Biochemist: The site on this bacterial DUF4303 domain-containing protein mixes aromatic side chains with acidic ones. How does a binder cover the greasy rings while still giving the carboxylates polar partners?

The target sequence is: MDMEYSRENIEQLLEGKLQEAVDNFGKKELRIIDVGVFPWHSEISVSFLFSEDSAEEDDIAAWPYFDYSKIFAGDWEQARELAKKMNEMWAINNDPIPFFSDFGSALTSDRISSVIKRFNLAPDFRIQVLNPDDPNSKNFCT

The starting 75-residue minibinder is: SKRKASWEDYVEIILEVIEEYAEEVDNYEEEDEEELIDFLVEEAHERLAEKFAGIEHKSRITQLVKHFFRQYKKQ

Backbone model:
């Protein structure tokens, strides 16, 4: 099924995956949600850091739930299709910034915030979308 | 032309690289870990770029290599 690249469809994908994570981990104290956006790889990923995890916040690859959406969740076919459309758009001008902004805006929407509140959130909880090619990236969720 | 790589394609190549250099991974000095990881990233990048289209950005490869390098060490 073809999936258009749109704010509505980004929110739909994130809502479904985050609700799945609530069902699996809703009682764990959640510190960080990282949404990886890789326009050049045609890829979107979701990773989690919980308060009980001993990994450093800035070392996502060390998180026990790094790439949760790939490693623990199995097939996420609609995300694959949306990511393909994202890649086609990126290929036109090789500018990834609009995609980070789109996902950041979607993650801070009322729709997605409603799902996130179902987790047990840490006092210092945050959501992040970072440019993976920029070690000094701003957080596109802010 | 070549097709684009999936997450599974990245992981397959990365695991092959780690296994091929298992002796180095098993025997490195702690202060050389970053250099070893950089080497594995370059090797994986080269193989991925040979086989798949659009392999210019190393940041995702670096994440995946670091993750699976550490998983290998836990075994």
């Amino acid at each position: 099924m073809d999936m258009e690249y749109s704010r509505e469809n980004i929110e739909q994908l994130l809502e479904g995956k985050l609700q799945e994570a609530v069902d699996n981990f809703g009682k764990k104290e959640l510190r960080i949600i990282d949404v990886g956006v890789f326009p050049w790889h045609s890829e979107i990923s979701v990773s989690f850091l919980f308060s009980e995890d001993s990994a450093e916040e800035d070392d996502i690859a060390a998180w026990p739930y790094f790439d949760y959406s790939k490693i623990f969740a199995g097939d996420w076919e609609q995300a694959r299709e949306l990511a393909k459309k994202m890649n086609e758009m990126w290929a036109i001008n090789n500018d990834p910034i609009p995609f980070f902004s789109d996902f950041g805006s979607a993650l801070t929407s009322d729709r997605i915030s409603s799902v996130i509140k179902r987790f047990n959130l840490a006092p210092d909880f945050r959501i992040q979308v970072l440019n993976p090619d920029d070690p000094n990236s701003k957080n596109f969720c802010t | 032309s070549k097709r684009k790589a999936s997450w599974e394609d990245y992981v397959e190549i990365i695991l092959e690289v780690i296994e091929e250099y298992a002796e180095e991974v098993d025997n490195y000095e702690e202060e050389d870990e970053e250099e070893l990881i950089d080497f594995l990233v370059e090797e994986a990048h080269e193989r991925l770029a040979e086989k798949f289209a659009g392999i210019e950005h190393k940041s995702r490869i670096t994440q995946l290599v670091k993750h699976f390098f550490r998983q290998y060490k836990k075994q």

Structural biologist: It approaches mainly with its first and third helices and nearby loops. All structures and outcomes here are computed predictions, with no binding measurements behind them. Each candidate is compared with the parent sequence, the best design up to that point.

Biochemist: Take Q63N/K66Q, in the third helix. Binder Gln63 rests on target Phe66, while binder Lys66 only grazes target Ala61.

Structural biologist: The pair ranks far worse, and no reliable bound arrangement emerges. The shorter asparagine may fall short of the ring, but either replacement could be responsible.

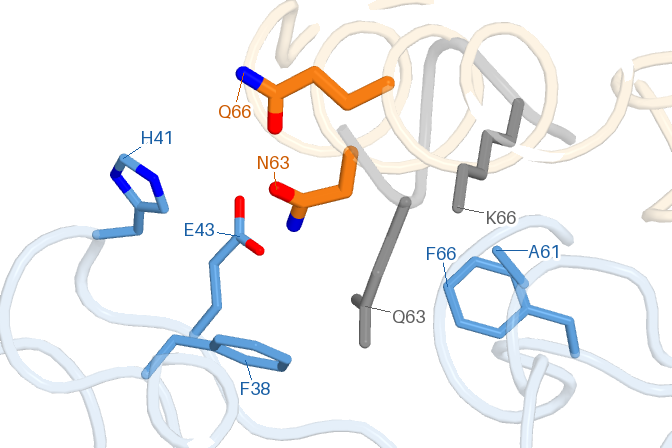
Q63N/K66Q near target Phe38, His41, Glu43, Ala61 and Phe66, with old side chains gray, new ones orange and target residues blue. These views use one predicted model apiece and draw its polar contacts as dashes; only those that persist from model to model count as bonds in the text.

Biochemist: What about Q71E? Binder Gln71, on the same helix, has no lasting contact with the target.

Structural biologist: The ranking is essentially unchanged. Glutamate finds no partner either, which probably explains the indifference. The parent sequence keeps glutamine.

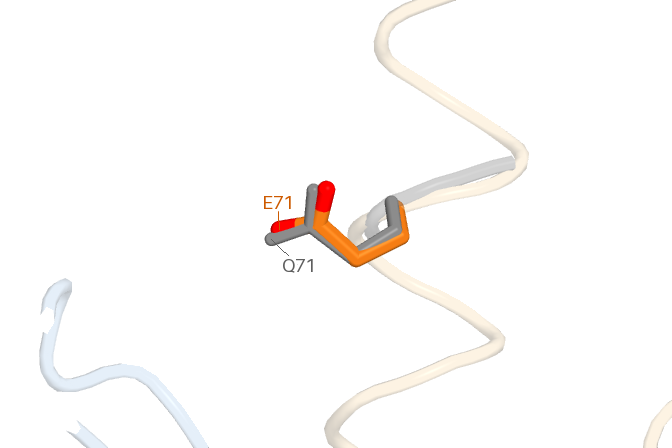
Q71E, with no target residue near enough to draw.

Biochemist: In the first helix, Trp7 lies against target Glu43, Lys70 and Ile71 and hydrogen-bonds to target Asp67. How does W7Y fare?

Structural biologist: It is expected to hurt. Tyrosine keeps only the Lys70 contact, and binder His67 stops packing against target Ala61. A single ring apparently cannot match the indole's breadth or place a donor where its NH sits.

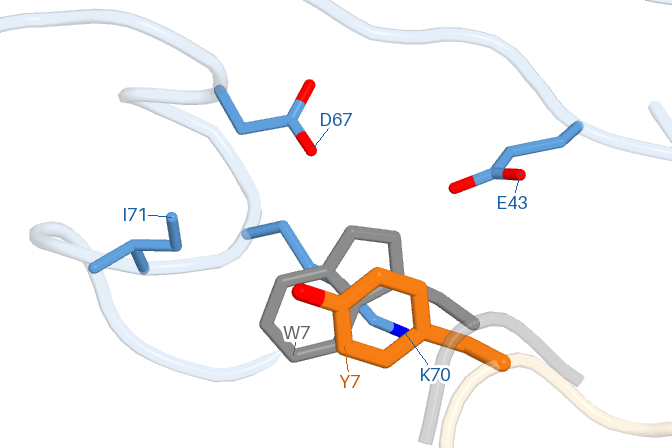
W7Y beside target Glu43, Asp67, Lys70 and Ile71.

Biochemist: Binder His57, in a loop, touches target Trp40 and hydrogen-bonds to target Asp133. What happens with H57F/Q63I, which also changes the glutamine on target Phe66?

Structural biologist: That ranks far worse, with no trustworthy placement of the binder. Phenylalanine cannot donate a hydrogen bond, and β-branched isoleucine may fit poorly, but their effects cannot be separated.

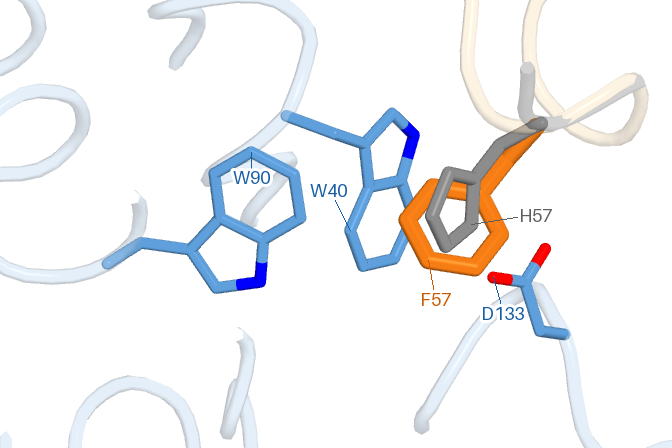
H57F, laid onto the earlier design's pose, with target Trp40, Trp90 and Asp133.

Biochemist: H57I/R60K changes that histidine along with third-helix Arg60, which lies on target Phe38 and forms salt bridges with target Glu43 and Asp67.

Structural biologist: Together they are expected to hurt badly, and the docking becomes uncertain. Isoleucine offers Asp133 nothing polar, while lysine may bridge carboxylates less well than arginine. Both could contribute.

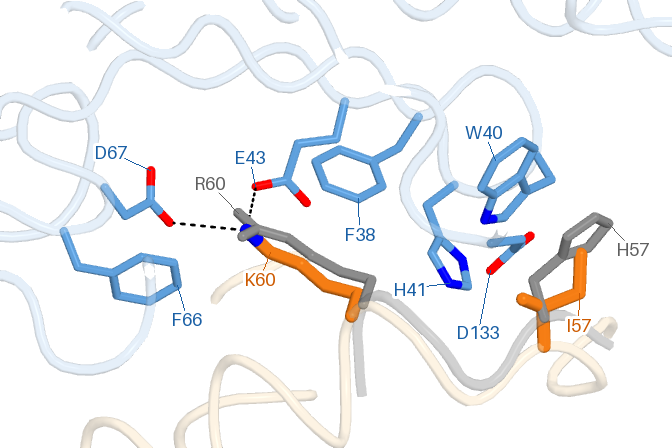
H57I/R60K among target Phe38, Trp40, His41, Glu43, Phe66, Asp67 and Asp133.

Biochemist: And K4L/A5G, in the N-terminal loop? Binder Lys4 packs against and hydrogen-bonds to target Asn87, and Ala5 brushes target His41.

Structural biologist: This candidate ranks better and becomes the parent sequence. Leu4 lightly touches target Trp40, Ser42 and Asn87, Gly5 still brushes His41, and the backbone of binder Gly54 gains a hydrogen bond to His41. The loop may let the binder settle differently, though neither replacement can be credited alone.

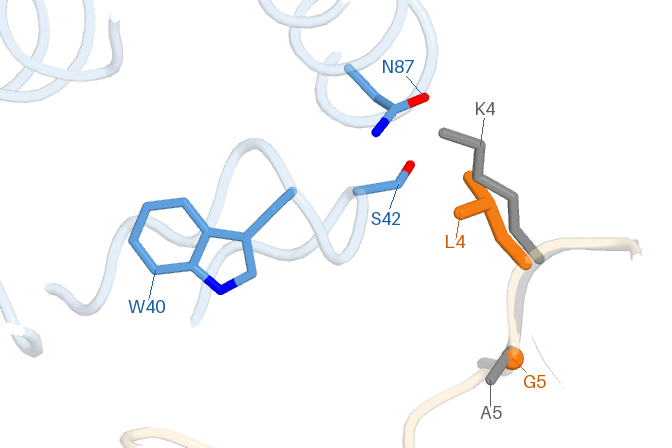
K4L/A5G near target Trp40, Ser42 and Asn87.

Biochemist: Arg70, on the binder's third helix, pairs with target Asp59 and leans on target Ala62. What does R70S do?

Structural biologist: It ranks far worse. Serine makes no persistent contact, presumably because it lacks both the reach and the charge.

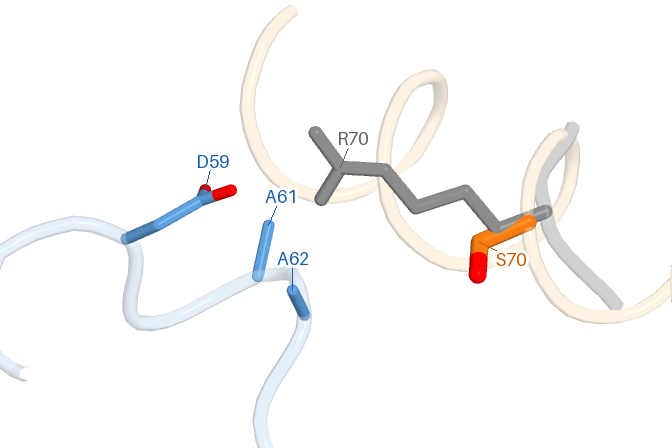
R70S opposite target Asp59, Ala61 and Ala62.

Biochemist: Consider H57Y/L64V. His57 meets target Trp40 and Asp133, and Leu64, in the third helix, packs against target Phe66.

Structural biologist: A large setback is expected: the binder has no dependable position. Tyrosine could misplace its donor, or valine could be too short, and this pair cannot tell us which.

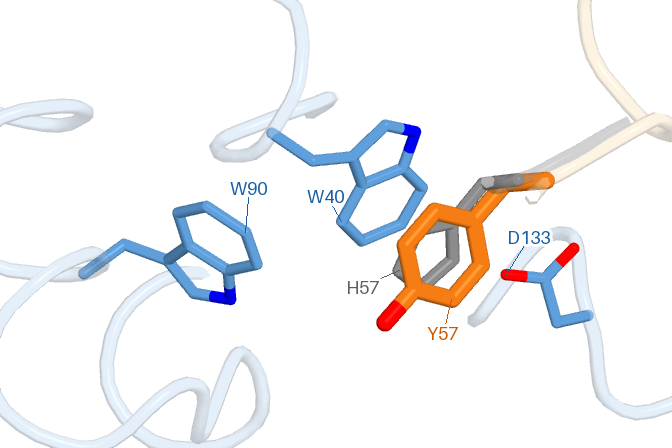
H57Y with target Trp40, Trp90 and Asp133.

Biochemist: What about L64A alone, changing that same leucine on target Phe66?

Structural biologist: It ranks far worse, again without a convincing complex. Removing most of the side chain probably leaves a hydrophobic gap beside the ring.

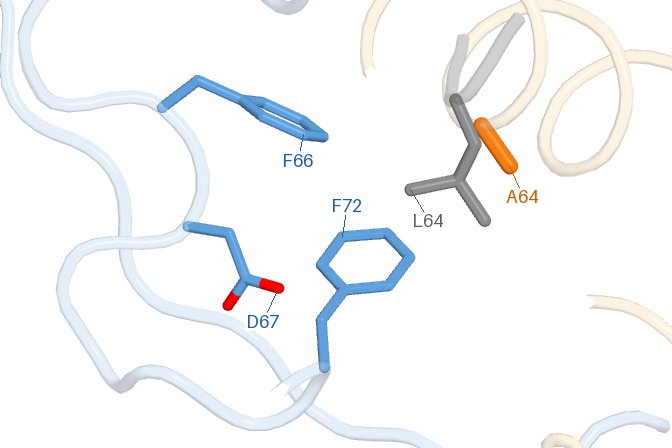
L64A near target Phe66, Asp67 and Phe72.

Biochemist: Binder Leu4 only skims target Trp40, Ser42 and Asn87. How does L4Y compare?

Structural biologist: Tyrosine is expected to hurt. It does pack against Asn87, so the contacts offer no clear explanation, and leucine stays.

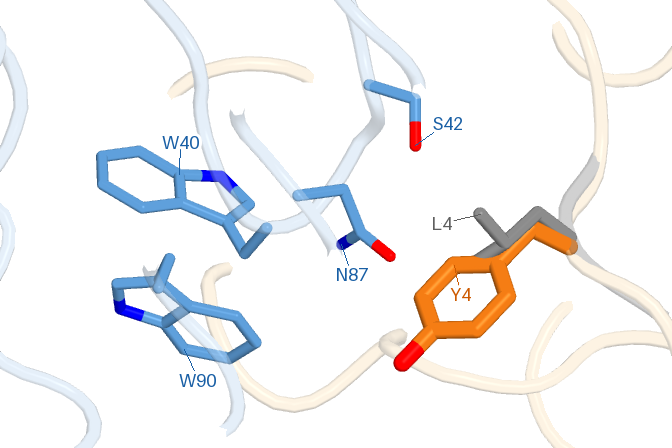
L4Y among target Trp40, Ser42, Asn87 and Trp90.

Biochemist: Then E8V, in the first helix, where the glutamate forms a salt bridge with target Arg80.

Structural biologist: That ranks far worse. Valine has no stable target contact, and binder Ser59 stops packing against target Asp133, although binder Ile61 and the His57 backbone gain contacts with target His41. Losing the charge pair may shift the binder, and valine also favors helices less.

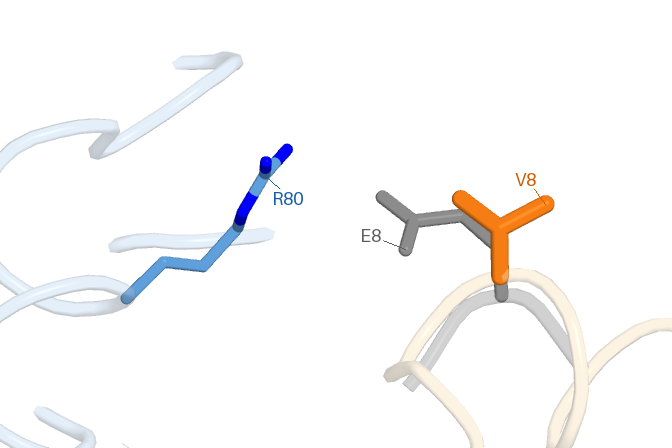
E8V opposite target Arg80.

Biochemist: With L64M, methionine takes the place of the leucine against target Phe66. What follows?

Structural biologist: The candidate ranks worse, though less severely than with alanine. Methionine only just reaches the ring. Leucine's branched shape seems to matter as well as its hydrophobicity.

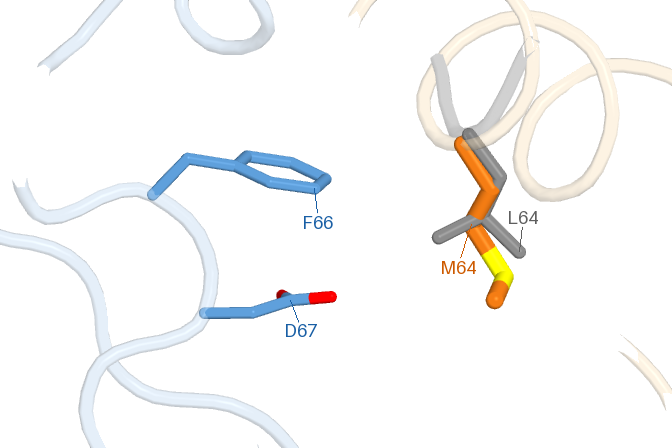
L64M beside target Phe66 and Asp67.

Biochemist: And H57R, at the histidine that touches target Trp40 and hydrogen-bonds to Asp133?

Structural biologist: Arginine is expected to help, and it joins the parent sequence. It keeps the Trp40 packing and makes a salt bridge with Asp133. A flat, positive guanidinium plausibly suits both an aromatic ring and a carboxylate. Phenylalanine, isoleucine and tyrosine lack that charge, though each came with another replacement.

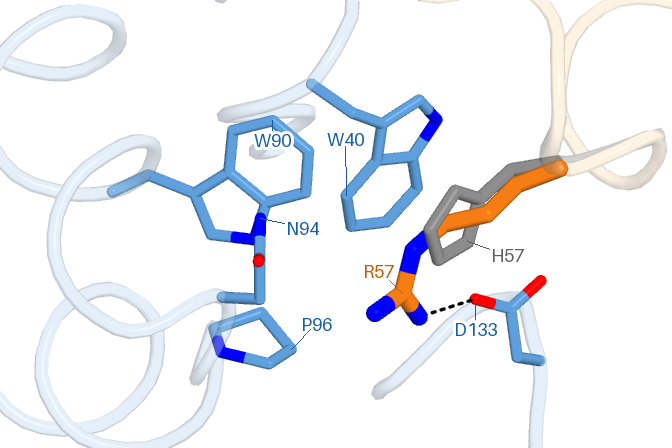
H57R among target Trp40, Trp90, Asn94, Pro96 and Asp133.

Biochemist: What does R60K do by itself? Binder Arg60 now packs against target Phe38 and His41 while bridging Glu43 and Asp67.

Structural biologist: It ranks worse. Lysine keeps the packing and the Asp67 bridge and hydrogen-bonds to target Ser45, but loses Glu43. Other contacts shuffle, with the hydrogen bond to His41 passing from the backbone of binder Gly54 to that of Arg57. Arginine's broader head probably spans the acids better.

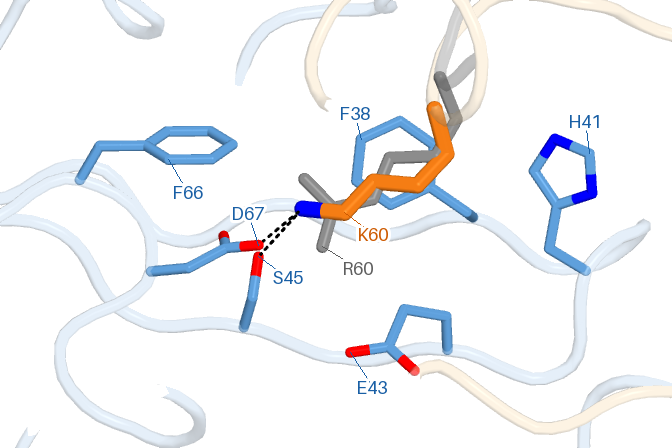
R60K with target Phe38, His41, Glu43, Ser45, Phe66 and Asp67.

Biochemist: R60K/R70P combines that replacement with one at the arginine contacting target Asp59 and Ala62.

Structural biologist: The combination is expected to hurt severely, leaving no credible binding geometry. Since lysine alone costs less, proline likely adds to the damage by removing a charge and disturbing the helix.

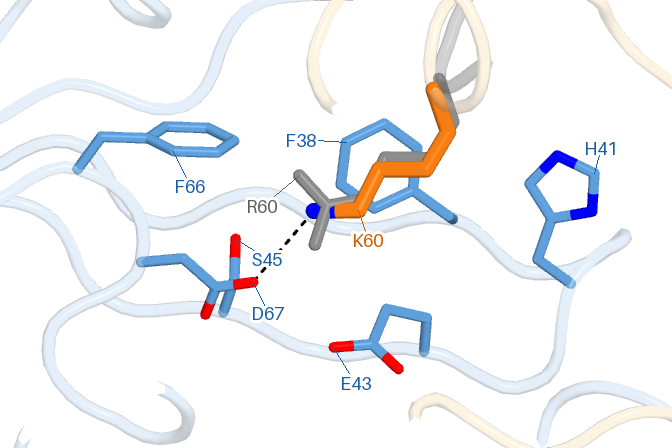
R60K from R60K/R70P, with target Phe38, His41, Glu43, Ser45, Phe66 and Asp67.

Biochemist: In the first helix, Tyr10 packs against target His41 and hydrogen-bonds to it. How does Y10M fare?

Structural biologist: It ranks better and is carried forward. Methionine keeps the packing without the hydrogen bond, and binder Trp7 regains contact with target Glu43. The flexible side chain may let its neighbors settle more closely.

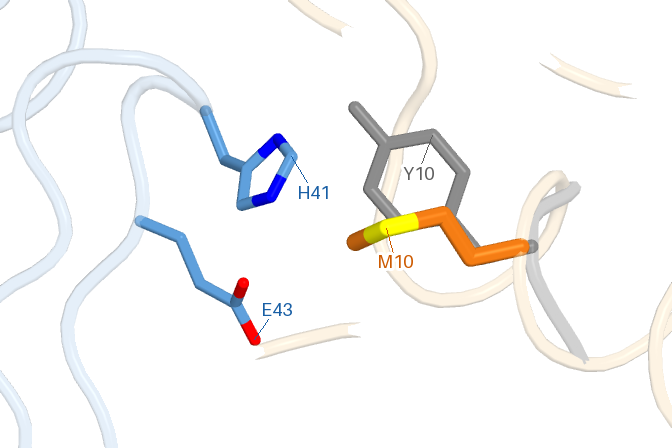
Y10M beside target His41 and Glu43.

Biochemist: Which design comes out best overall?

Structural biologist: The one carrying K4L/A5G/Y10M/H57R. It ranks far better than the start and has a confidently predicted interface.

Its sequence is: SKRLGSWEDMVEIILEVIEEYAEEVDNYEEEDEEELIDFLVEEAHERLAEKFAGIERKSRITQLVKHFFRQYKKQ

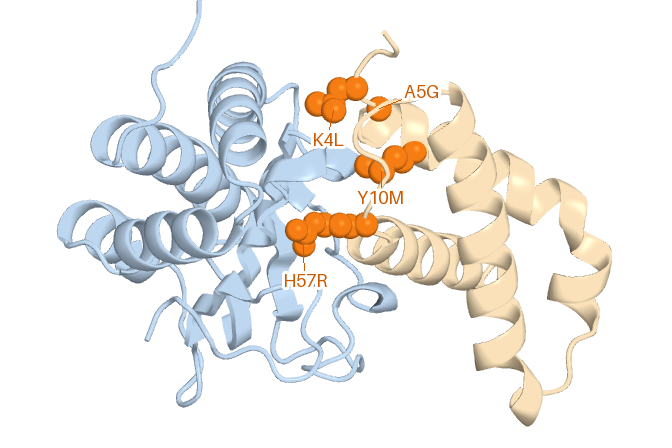
The whole final complex, with the target pale blue, the binder pale orange and side chains that differ from the start as orange spheres.

Biochemist: So what does this target want from a binder?

Structural biologist: The predictions favor side chains that combine packing with polar pairing. Binder Arg57 serves target Trp40 and Asp133, Arg60 spans target Glu43 and Asp67, and Arg70 reaches target Asp59. Binder Trp7 covers target Lys70 and Ile71 while hydrogen-bonding to Asp67.

For hydrophobic fit, they favor binder Leu64 against target Phe66 and Met10 against target His41, with Leu4 and Gly5 together in the loop. Binder Gln63 and His67 also cover Phe66, and Ser59 hydrogen-bonds to Asp133, though none is varied alone. Binder Glu8 is worth keeping, even though its salt bridge is not among the final design's main contacts.

The predictions argue against lysine at binder position 60, serine or proline at 70, alanine or methionine at 64, valine at 8, and tyrosine at 4 or 7.